Scientist: The target is human MAGUK p55 subfamily member 5, with this sequence: GPLGSGETVKIVRIEKARDIPLGATVRNEMDSVIISRIVKGGAAEKSGLLHEGDEVLEINGIEIRGKDVNEVFDLLSDMHGTLTFVLIPS

The starting minibinder is: MKSLTLKMNESGDFFVNSDDTPWDEIVEVVERFISNIKKNGKPIKGEESPSYLIIIINEDDEEEVYYRKGTSVEDVLKALEKMLSLVKEQKE

All structures and binding outcomes here are computed predictions, not measurements.

If we introduce S11D, should we expect the binder to improve?

Colleague: Yes, improvement is expected, and this candidate becomes the running best. In a binder loop, S11 hydrogen-bonds to the target's K16 and R18 backbone. Aspartate forms a salt bridge with K16, rests against R18, and hydrogen-bonds to the target's H80 and D19 backbone. The positive neighbours probably outweigh repulsion from that D19.

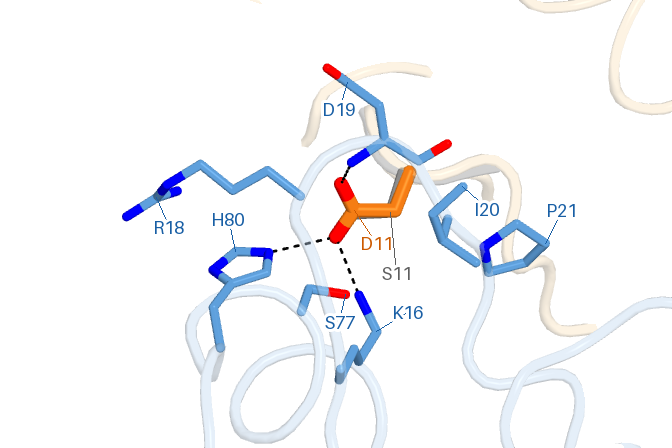
S11D near target K16, R18, D19 and H80, with the old side chain gray, the new one orange and target residues blue. Dashes in these pictures mark polar contacts in a single prediction; the text goes by what most predictions agree on, which may be fewer bonds.

Scientist: Claim: N9Y with G12Y is predicted to beat the running best. Agree or disagree?

Colleague: Disagree; it is predicted to bind far worse, with no reliable placement. N9, on the binder's first strand, lies against target F73 and hydrogen-bonds to S77, while G12, on the second, grazes target P21. Two bulky rings may not fit, but either could be responsible.

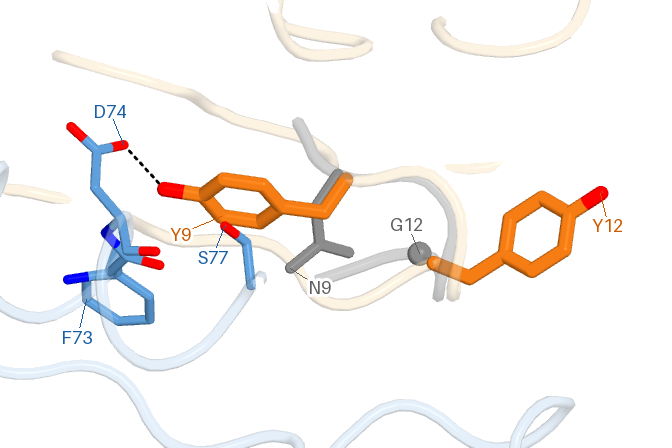
N9Y and G12Y with target F73, D74 and S77.

Scientist: Is S51T a stronger binder in the predictions?

Colleague: No, about equivalent, so it isn't kept. The loop serine only brushes target D74, and threonine finds no lasting contact. Binder F14 picks up target T25, without evident benefit.

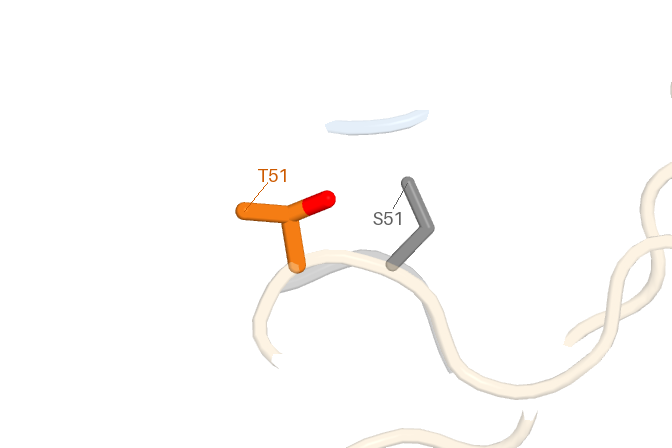
S51T, with the old binder laid onto the new pose and no target residue close enough to draw.

Scientist: Predict the effect of K7L on complex formation.

Colleague: It is predicted to be favoured, giving a new running best. On the first strand, K7 contacts target F73, hydrogen-bonds to N70 and forms a salt bridge with D74. Leucine gives up both polar links and sits against N70 and F73, suggesting that this patch rewards nonpolar packing. Binder F15 also gains target A24 and T25, and the bridge to target K16 passes from binder D11 to D13.

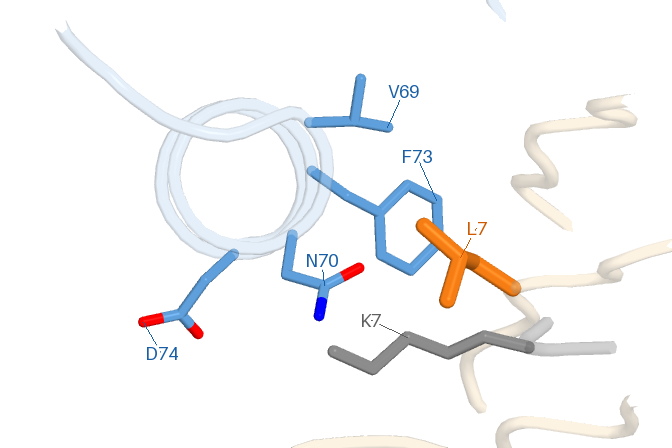
K7L with target V69, N70, F73 and D74.

Scientist: Is M8V modelled as worse at binding?

Colleague: No, as better, and it carries forward. Both side chains hardly reach target F73, so contacts don't explain the gain. Valine suits strands and may steady the binder's first one.

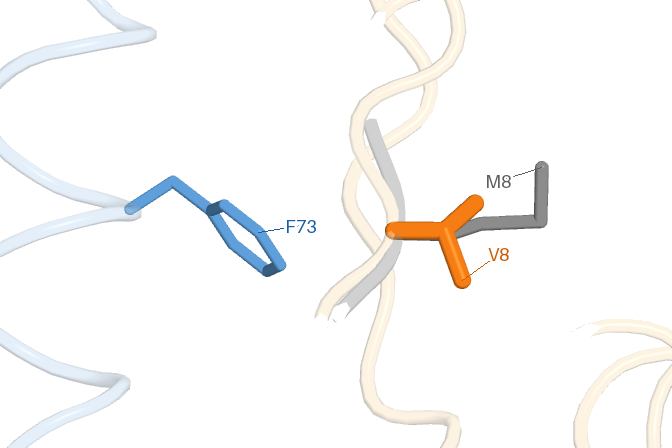
M8V beside target F73.

Scientist: Determine whether predicted binding rises after F15I with Q90R.

Colleague: No, it falls sharply, and the binder's position becomes uncertain. F15, on the second strand, nestles among target A24, T25, V26, V69, V72, F73 and L76. Q90, near the binder's end, lies against target V39 and K40 and hydrogen-bonds to the K40 backbone. Isoleucine may fill the pocket poorly, or arginine may repel K40; the pair can't separate these.

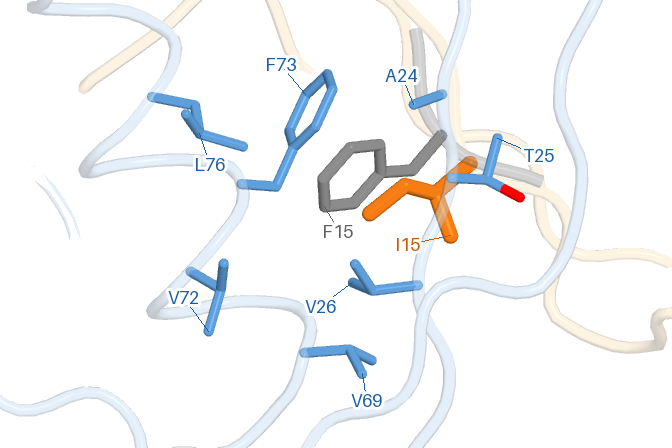
F15I among target A24, T25, V26, V69, V72, F73 and L76.

Scientist: Should we expect improvement from V8Q with N17R?

Colleague: No, expect a large decline, with no dependable pose. V8 skims target F73, and binder loop residue N17 skims target R27 and V69. Such light contacts explain little, though glutamine might unsettle the strand, or arginine repel R27.

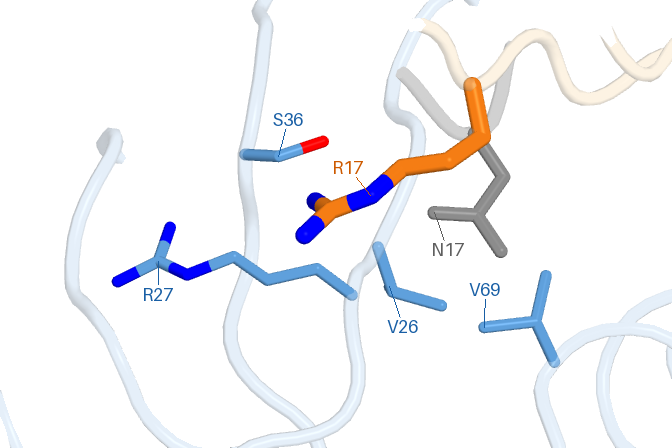
N17R, laid onto the earlier design's pose, near target V26, R27, S36 and V69.

Scientist: Claim: I26Q improves predicted binding. Agree?

Colleague: Disagree; it is predicted to be far worse. Both residues only graze target R37, and binder D11 even regains its bridge to target K16, so the contacts offer no explanation. A polar residue here in the first helix may disrupt the binder's own packing.

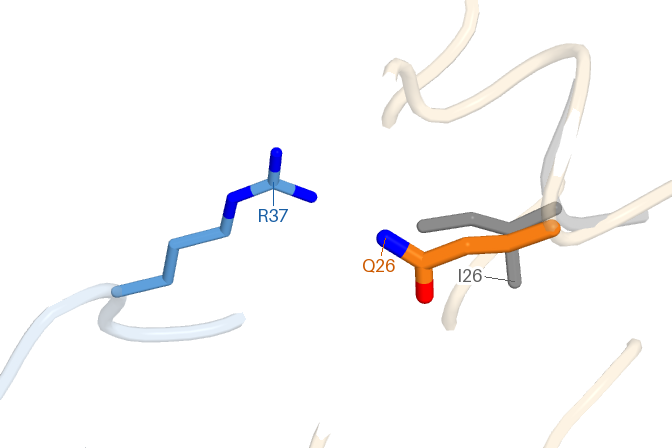
I26Q near target R37.

Scientist: Is D13F with Q90I expected to bind more strongly?

Colleague: No, far more weakly, without a trustworthy pose. D13, on the second strand, pairs with target K16, hydrogen-bonds to the L22 backbone and touches P21 and F73. Phenylalanine can't keep those polar links, and isoleucine lacks Q90's amide for bonding to the target backbone. Either loss could matter.

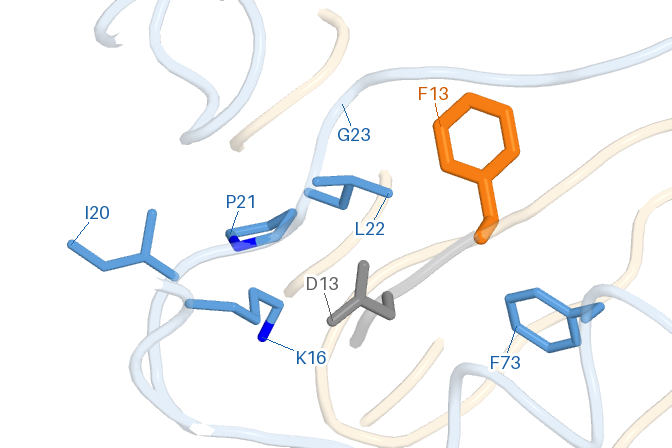
D13F, laid onto the earlier design's pose, near target K16, P21, L22, G23 and F73.

Scientist: Predict the outcome of D13Y alone.

Colleague: Complex formation is predicted to be strongly disfavoured, again with no clear placement. Here one substitution suffices, suggesting that the site between target K16 and the L22 backbone prefers a small acid to a large ring.

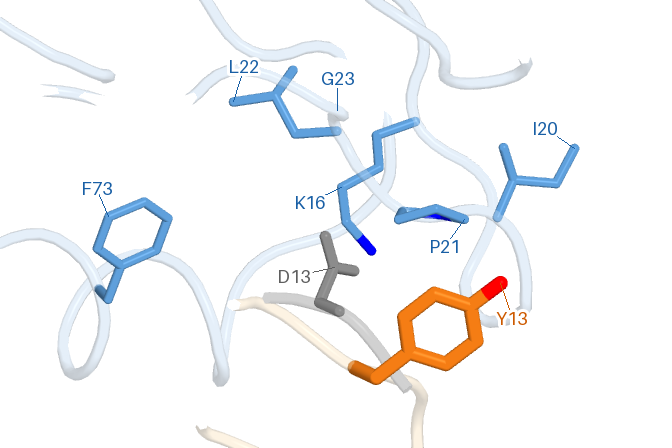
D13Y near target K16, P21, L22, G23 and F73.

Scientist: Is Q90Y predicted to be worse than the running best?

Colleague: Yes, far worse. Tyrosine lies against target I38 and V39 and hydrogen-bonds to E52, but loses glutamine's packing and backbone bond with K40. That hold on K40 seems worth more than the new contacts.

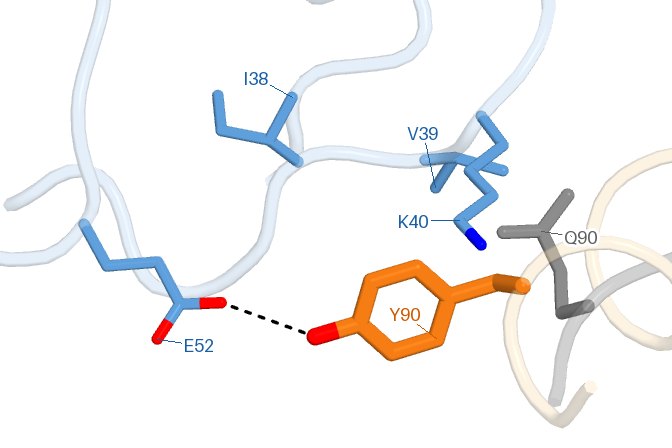
Q90Y with target I38, V39, K40 and E52.

Scientist: Does computed binding rise after W23F with K82M?

Colleague: No, it falls, so neither is kept. In the first helix, phenylalanine still meets target R37 and V39; in the second, methionine still meets target D19. The smaller ring or the lost positive charge near D19 could be the cost. Binder L7 also loses target V69, and F15 loses A24.

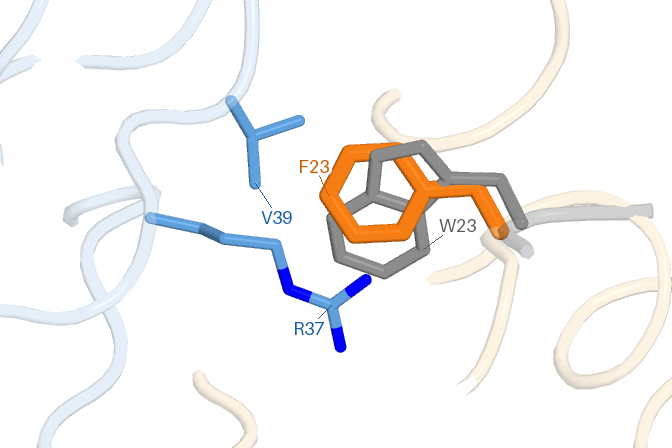
W23F against target R37 and V39.

Scientist: If we introduce F15V, should we expect improvement?

Colleague: No, expect no meaningful change, and F15 stays. Valine keeps only target F73 from the ring's broad hydrophobic pocket. Binder D11 regains target K16 and D19, which may compensate. Filling the pocket appears dispensable, which weakens the case against isoleucine in the earlier pair.

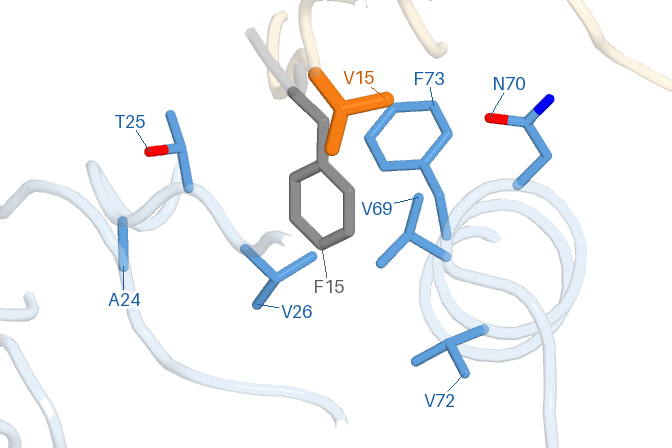
F15V with target A24, T25, V26, V69, V72 and F73.

Scientist: Claim: L7V with K82R is a better binder in the predictions. Agree?

Colleague: Disagree; it is predicted to bind far worse. Arginine adds a salt bridge and a backbone hydrogen bond with target D19, but valine keeps only target F73, losing V69 and N70. Binder F15 also loses some pocket contacts. Shorter reach at position 7 is a plausible cause, though neither substitution is isolated.

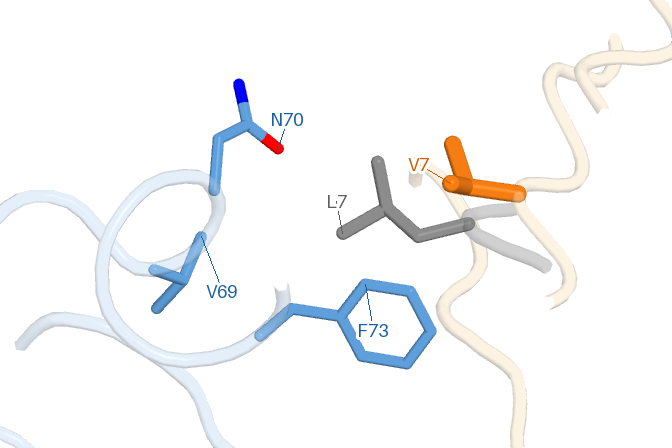
L7V with target V69, N70 and F73.

Scientist: Is L86F modelled as a stronger binder?

Colleague: No, as equivalent, so leucine stays. From the second helix, both side chains cover target P21, V39 and G41. This surface seems to accept either hydrophobic residue without rewarding extra bulk.

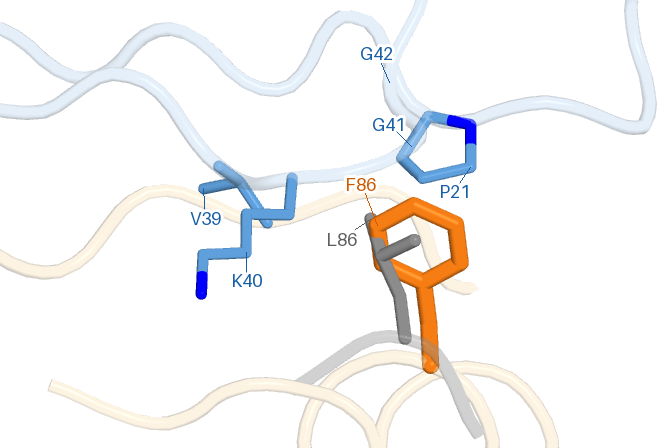
L86F against target P21, V39 and G41.

Scientist: Predict the outcome of D11E with N17W.

Colleague: Complex formation is predicted to be heavily disfavoured, and no convincing pose emerges. In the running best, D11 forms a salt bridge with target R18, while N17 has little contact with target R27 and V69. Glutamate keeps the charge but lengthens the side chain, and tryptophan may crowd the site. Either could be responsible.

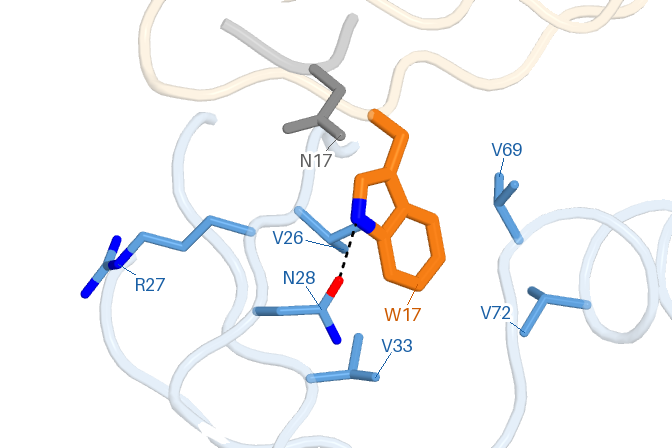
N17W near target V26, R27, V33, V69 and V72.

Scientist: Is S51D expected to be worse at binding?

Colleague: Yes, worse. In the running best, S51 hydrogen-bonds to target D74. Aspartate loses that bond and sits near target D78, where like charges probably repel.

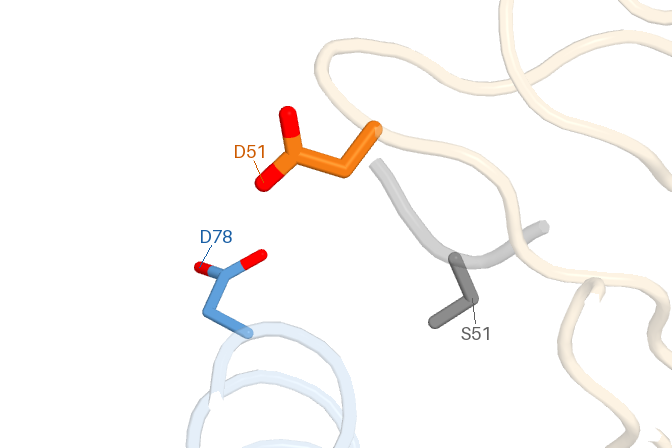
S51D near target D78, with the old binder laid onto the new pose.

Scientist: Determine whether predicted binding rises after P50K with S51T.

Colleague: Yes, it rises, and both are kept. P50 has no lasting target contact, whereas lysine lies against target D74, bringing positive charge to an acidic patch. Threonine keeps serine's hydrogen bond to D74 and adds packing against target F73. S51T alone is neutral in an earlier background, so lysine may matter, but the gain belongs to the pair.

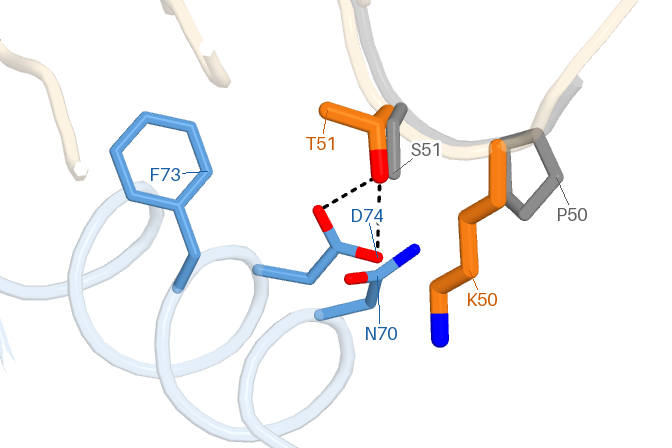
P50K and S51T with target N70, F73 and D74.

Scientist: Which design is best overall?

Colleague: That candidate, combining K7L, M8V, S11D, P50K and S51T. It has a confident modelled interface and is predicted to bind far better than the start: MKSLTLLVNEDGDFFVNSDDTPWDEIVEVVERFISNIKKNGKPIKGEESKTYLIIIINEDDEEEVYYRKGTSVEDVLKALEKMLSLVKEQKE

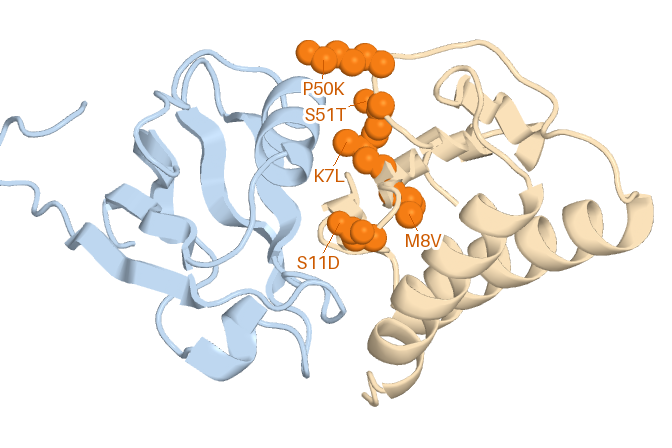
The final complex, with the target pale blue, the binder pale orange and side chains that differ from the start as orange spheres.

Scientist: What does this target want from a binder?

Colleague: The predictions favour nonpolar packing around target V69 and F73, with leucine at binder position 7. F15 fills the neighbouring pocket, though valine is tolerated, and N9 bonds to target S77. Binder W23 and L86 cover target V39, with either leucine or phenylalanine serving at 86. Backbone bonds from binder V16 to target T25, and from S18 and T21 to target R37, complete the fit.

They also favour aspartate at binder positions 11 and 13, near target K16 and R18, although D11's contacts shift and don't persist in the final design. Glutamine at 90 holds the target's K40 backbone, and lysine with threonine at 50 and 51 suits target D74. Valine at 8 and isoleucine at 26 probably support the binder's own fold.

The predictions argue against tyrosine at 13 or 90, glutamine at 26 and aspartate at 51. Bulky residues at 9, 12 and 17 are suspect too, though that evidence comes only from paired substitutions.